Biochemist: The surface this minibinder covers is a strand and the helices on either side of it, on the 16S rRNA methyltransferase RsmD.

The target sequence is: MRVIAGEHKGRQIRPVPSNQTRPTTDKAKEALFQVIGPYFEGGMGLDLFAGSGGLGIEALSRGLEKVIFVDRYQKAISTIYENLKMLKIEDQAEVFRTDAFRAIKAAGKRGLQFDWIFLDPPYGKVSFEDTLEALHEHQIVSQNATIVCEHTAQQTLPEEIGPFEQTKSETYSSIITISLYQYKE

The starting binder, 67 residues long, is: HLSPLEQLERILEERPELRPIVEGMLARLNPDDRRDAAATIVDMHAKGQLSQAQVARVARAYTWPLD

Predicted complex (target, then binder):
Amino acid sequence: MRVIAGEHKGRQIRPVPSNQTRPTTDKAKEALFQVIGPYFEGGMGLDLFAGSGGLGIEALSRGLEKVIFVDRYQKAISTIYENLKMLKIEDQAEVFRTDAFRAIKAAGKRGLQFDWIFLDPPYGKVSFEDTLEALHEHQIVSQNATIVCEHTAQQTLPEEIGPFEQTKSETYSSIITISLYQYKE
Amino acid sequence: HLSPLEQLERILEERPELRPIVEGMLARLNPDDRRDAAATIVDMHAKGQLSQAQVARVARAYTWPLD
Repeated sequence: MRVIAGEHKGRQIRPVPSNQTRPTTDKAKEALFQVIGPYFEGGMGLDLFAGSGGLGIEALSRGLEKVIFVDRYQKAISTIYENLKMLKIEDQAEVFRTDAFRAIKAAGKRGLQFDWIFLDPPYGKVSFEDTLEALHEHQIVSQNATIVCEHTAQQTLPEEIGPFEQTKSETYSSIITISLYQYKE
Repeated sequence: HLSPLEQLERILEERPELRPIVEGMLARLNPDDRRDAAATIVDMHAKGQLSQAQVARVARAYTWPLD
């Protein structure tokens, strides 16, 4: 697993020690960031089911200013800290061990708004609809933000979720679909 | 085989300057979260990454959403 482009291009990052069978491939990550980047000029990111931090770290490497990493799993938290330390980007990150809905609420209490929100939950464990509704309810989605949902190709997400509309949905290798949401114009 | 909390206690014996921050964090957590927080600190120590700044970051990571 590696950083594909940007300031940390070619650096290896460690996966979460787990019996999970499907990490995001370097090719899938490259395809995603060609669509949503390829580079950023600052901005704030939320990696809400961060795992190893691979998506948030790639965004930082490509120019995002800061990322908040959230995961429920202790081993994910340890892995995120290891990867941030190896890349010397701890000052561009905050890490929180909690469930996604508590993180959304807490971010709202801090008055945080995110320009990029990455949702790569465990398959079948989280309602994307409920998550997007909570993101809006707690006012943490900036007006021009993009919400990035990674999900199985066998799941179809709605074209509209509350105030958000799906702006893109693409399937990679017949296995993974990436769906983008933004506030309706 | 030592539990994460027992391993943490050995670390704090070696690094007593970390004890106030660690004990302050643990006092706010339920038993399962104490085990997980201890395991995170143990993992950092094993990789030579444990500093007072990192302990403060872990304390925030486990306690921030509680309030």

How do they meet?

Structural biologist: Mostly through binder helices 3 and 4, which lie across target residues including Q74, Y81, F96 and R97. Every effect I describe rests on a computed assessment of a predicted interface, so neither structures nor outcomes are measured. Each candidate is built on the current lead and compared with it.

Biochemist: Take Q54M, in binder helix 4. What does that swap do?

Structural biologist: Q54 hydrogen-bonds to target E90, and replacing it is predicted to weaken binding. Methionine rests against target Y81 instead, while binder T40 loses its contact with that ring. The new packing may not repay what is lost.

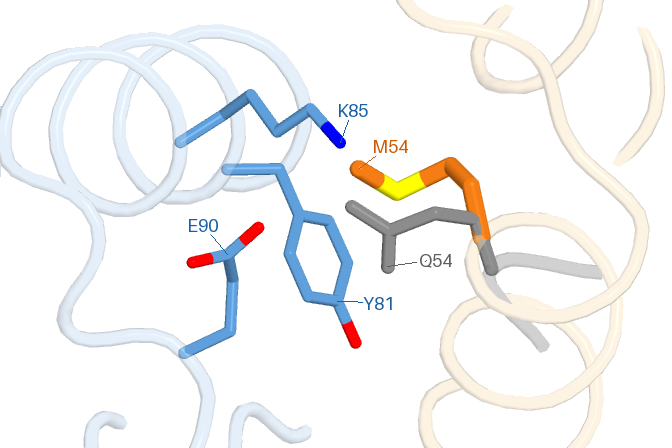
Q54M is shown with the old side chain in gray, the new one in orange, and target Y81, K85 and E90 in blue. Here and below, any dashes link polar atoms that lie close in one sampled model; some don't hold up in repeat predictions, and the text doesn't count them.

Biochemist: And Y62Q, further along that helix?

Structural biologist: The tyrosine lies against target R97. This candidate ranks far lower, and no reliable bound arrangement emerges. Perhaps a broad ring supports the arginine in a way glutamine cannot.

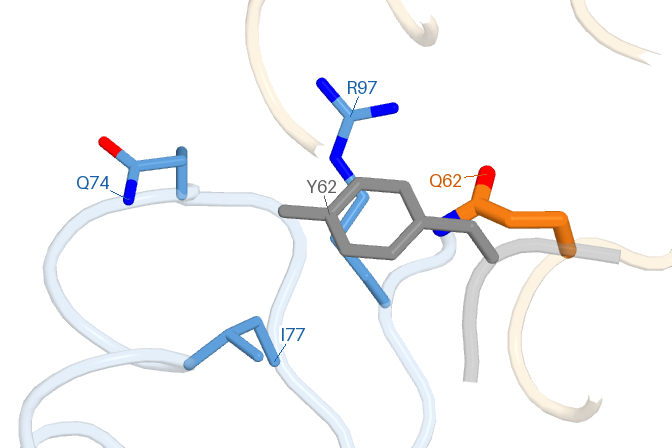
Y62Q is laid onto the earlier design's pose, beside target Q74, I77 and R97.

Biochemist: What about T40I, in helix 3?

Structural biologist: T40 hydrogen-bonds to target Q74 and touches target Y81. Computed binding goes down sharply, and the binder's placement becomes uncertain. Isoleucine keeps the branching but adds bulk and lacks the hydroxyl, which Q74 probably needs as a partner.

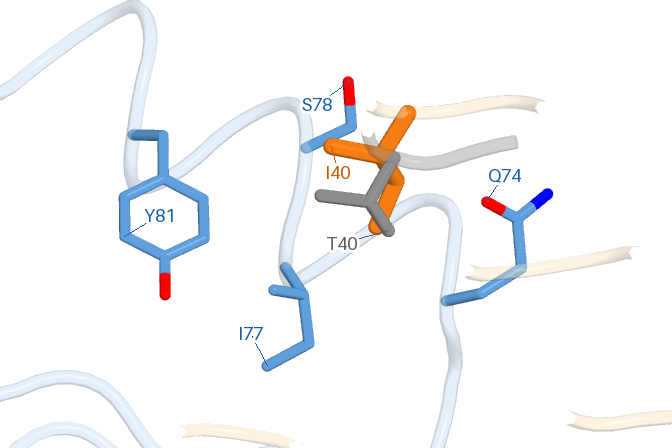
T40I appears with target Q74, I77, S78 and Y81.

Biochemist: How does D36N+A39S fare?

Structural biologist: Both helix 3 residues touch target Q74, and D36 also lies against target R97, forming a salt bridge. The pair is expected to reduce affinity greatly. There is no trustworthy pose to inspect, and this candidate alone cannot separate the swaps.

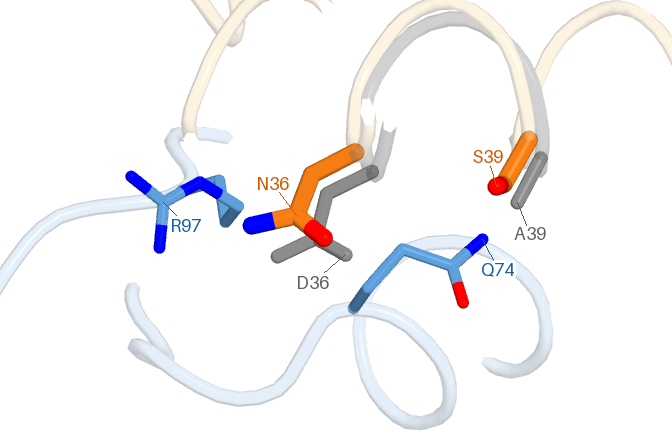
D36N+A39S is drawn with target Q74 and R97.

Biochemist: Then what does D36N do alone?

Structural biologist: It neutralizes the charge facing target R97 while roughly keeping the shape. It too ranks far lower, with no dependable pose. D36N therefore suffices for a large loss, likely through the missing salt bridge, and the effect of A39S stays unknown.

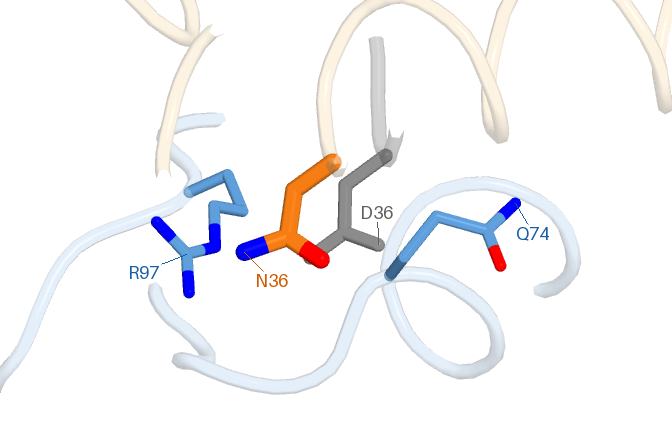
D36N is shown beside target Q74 and R97.

Biochemist: What happens with D43E?

Structural biologist: D43, in helix 3, hydrogen-bonds to target Q74 and S78, packs against S78 and pairs with target K75. The swap is predicted to weaken binding greatly. Glutamate keeps the hydrogen bonds but loses the packing and salt bridge, which suggests it is too long here. New links from binder R60 to target E94 and binder D67 to target K109 do not compensate. The starting design is still the current lead.

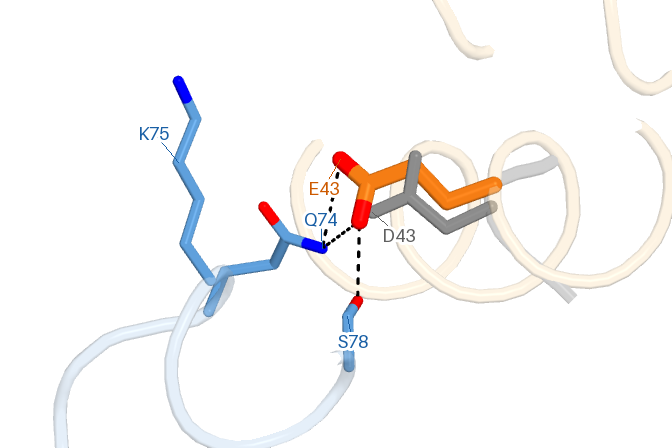
D43E appears with target Q74, K75 and S78.

Biochemist: And Q49M+Q54M?

Structural biologist: Q49, in the loop between helices 3 and 4, touches target K85, and Q54 has its hydrogen bond to target E90. Computed binding goes up, making this the current lead. M49 lies along target E82 and K85, M54 meets target Y81, and binder R60 gains a salt bridge to target E94. Since Q54M alone ranks lower, Q49M makes the difference in this pairing, plausibly by covering the hydrocarbon stems of the target's charged side chains.

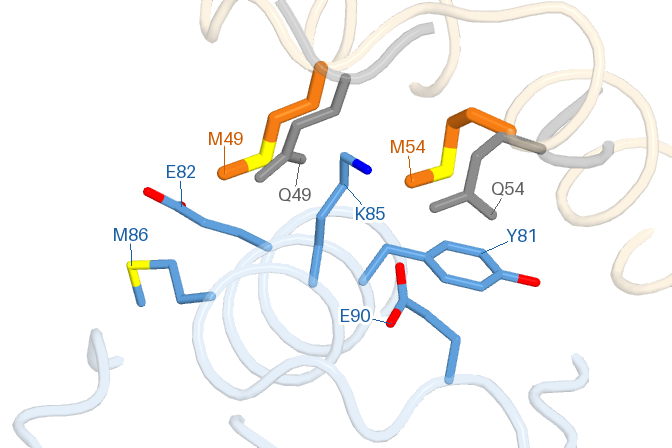
Q49M+Q54M is drawn with target Y81, E82, K85, M86 and E90.

Biochemist: What does A61S do on that background?

Structural biologist: A61, in helix 4, touches target Y81 and shares a backbone-to-backbone hydrogen bond with target R97. Serine is expected to enhance affinity, and it is carried forward. It keeps the backbone link and adds hydrogen bonds to target Y81 and the backbone of target V95, while binder R57 bonds to the backbone of target E90. A small hydroxyl seems to satisfy polar groups that a methyl cannot.

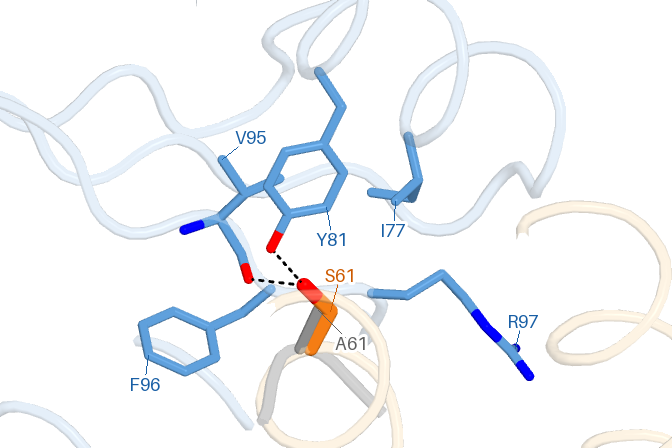
A61S is shown among target I77, Y81, V95, F96 and R97.

Biochemist: How about L66Y?

Structural biologist: L66, at the end of helix 4, has no lasting contact with the target. Predicted binding is essentially unchanged, so the current lead keeps leucine. Tyrosine finds no steady partner either, which probably explains the indifference.

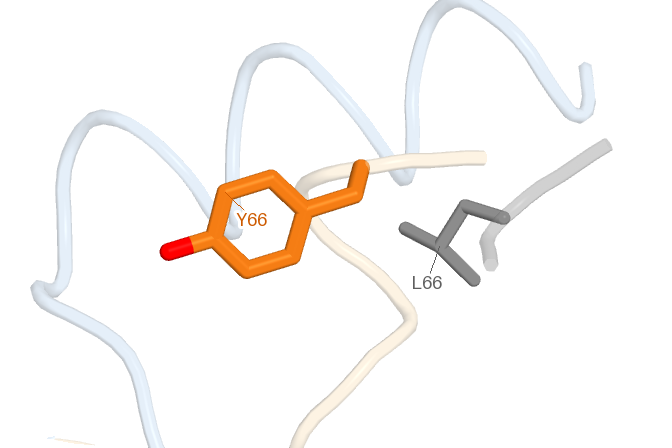
L66Y is shown with the old binder laid onto the new pose and no target residue near enough to draw.

Biochemist: And Y62A?

Structural biologist: That removes the ring lying against target R97. The candidate ranks far lower and cannot be placed with confidence. Glutamine and alanine both fall short here, so the aromatic surface is likely what matters.

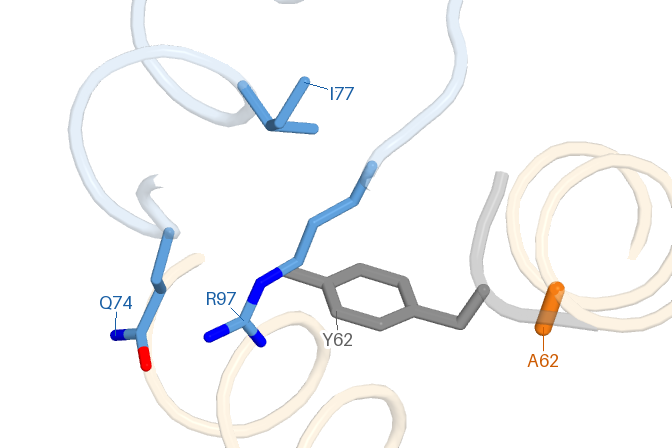
Y62A appears with target Q74, I77 and R97.

Biochemist: What comes of D33E+L66E?

Structural biologist: D33, in helix 3, forms a salt bridge with target R97, whereas L66 has no regular partner. Together the swaps are predicted to weaken binding, and neither is kept. E33 only grazes R97, while E66 pairs with target R102 and makes a backbone hydrogen bond to target K109. Binder R60 loses its bridge to target E94, though it also escapes the like charge of target R110. The lost bridges may outweigh the gains, but neither swap is isolated.

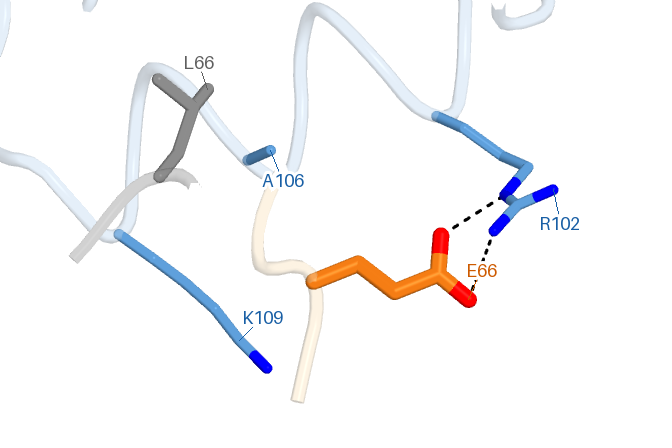
L66E is shown with target R102, A106 and K109, with the old binder laid onto the new pose.

Biochemist: What does T40I do in the current lead?

Structural biologist: Here T40 just hydrogen-bonds to target Q74. Computed binding again goes down steeply. Isoleucine presses against target Q74 and I77, but the hydrogen bond is gone, binder A39 loses its contact with Q74, binder D43 its hydrogen bond to it, and binder D36 its bridge to target R97. A larger nonpolar group apparently disturbs the surrounding polar network.

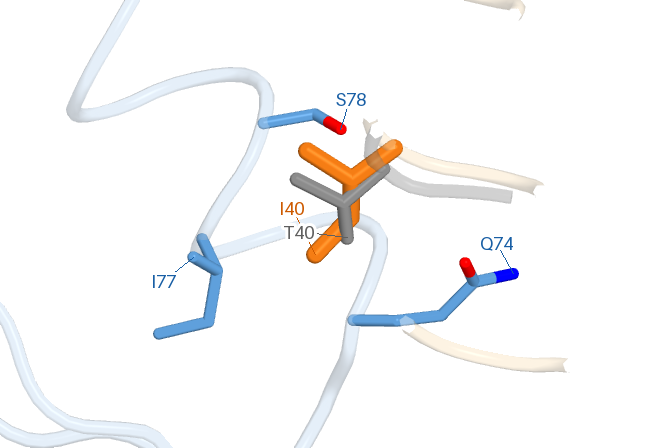
T40I is drawn beside target Q74, I77 and S78.

Biochemist: And M49D+V58M?

Structural biologist: M49 covers target E82 and K85, and V58, in helix 4, touches target Y81. The combination is expected to reduce affinity severely, and it yields no credible pose. Aspartate might repel E82, or methionine might crowd Y81, but I cannot assign the loss to either.

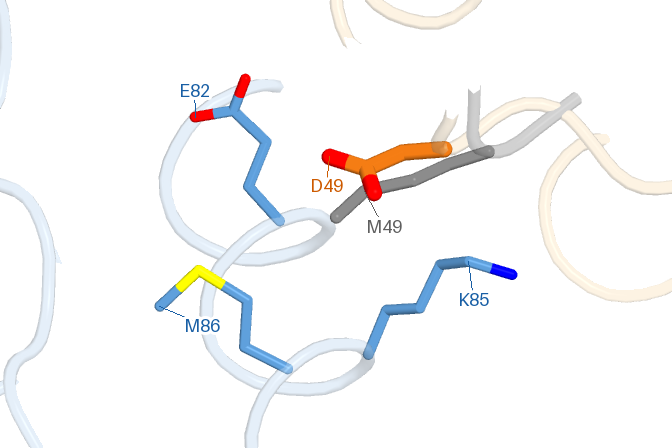
M49D appears with target E82, K85 and M86.

Biochemist: How does D33Q+T40L compare?

Structural biologist: D33 supplies a salt bridge to target R97, and T40 a hydrogen bond to target Q74. This candidate ranks far lower than the current lead. Q33 holds on to nothing, and L40 packs against target Q74, I77 and S78, while binder D43 loses its hydrogen bond to Q74. That resembles the disruption with isoleucine, although the lost charge at position 33 may contribute too.

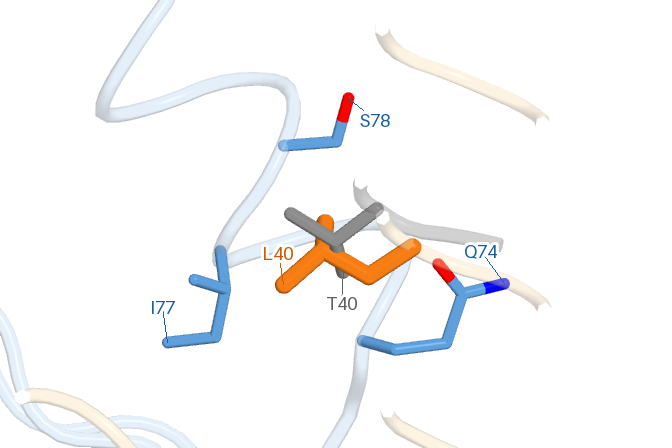
T40L is shown with target Q74, I77 and S78.

Biochemist: What about P65A?

Structural biologist: In the current lead, P65 sits late in helix 4 without a persistent target contact. The swap is predicted to strengthen binding and is kept. Alanine settles against target T98, binder W64 gains a backbone hydrogen bond to target R110, and binder D36 packs against target R97, though binder V58 leaves target Y81. Removing proline's rigid ring may let the helix end fit more closely.

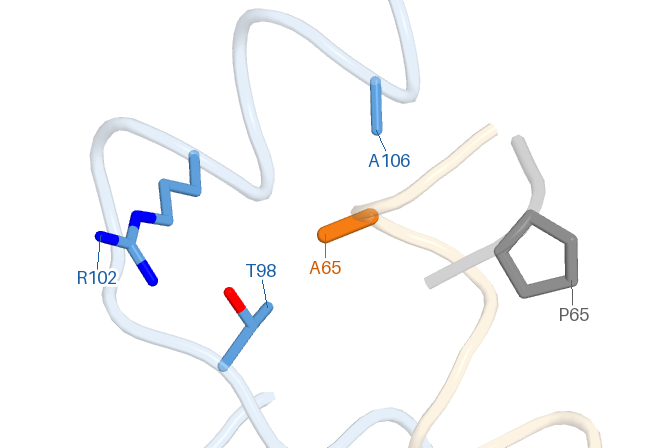
P65A is drawn with target T98, R102 and A106, with the old binder laid onto the new pose.

Biochemist: Which design comes out best overall?

Structural biologist: The one carrying Q49M+Q54M+A61S+P65A. It ranks far higher than the start, and its interface is predicted with confidence.

Its sequence is: HLSPLEQLERILEERPELRPIVEGMLARLNPDDRRDAAATIVDMHAKGMLSQAMVARVARSYTWALD

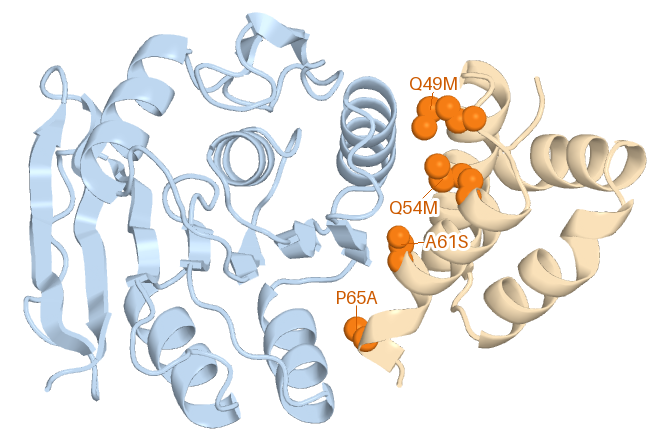
The whole final complex has the target in pale blue, the binder in pale orange, and side chains that differ from the start as orange spheres.

Biochemist: So what does this target want from a binder?

Structural biologist: On binder helix 3, the predictions favor short polar side chains: D33 and D36 facing target R97, T40 bonding to target Q74, and D43 bonding to target Q74 and S78. In the loop, they favor methionine at 49 across target E82 and K85, at least alongside M54.

On helix 4, they favor an aromatic ring at 62 against target R97, serine at 61 to reach target Y81 and the strand backbone, and alanine over proline at 65. Binder W64 lies against target F96 and the neighboring helix, and binder R57 and R60 pair with target D91 and E94, though no swap tests those positions.

The predictions argue against neutralizing D36, lengthening D43, putting a larger nonpolar residue at 40 or removing the ring at 62. Around target Q74 and R97, even a conservative swap can cost much of the computed binding.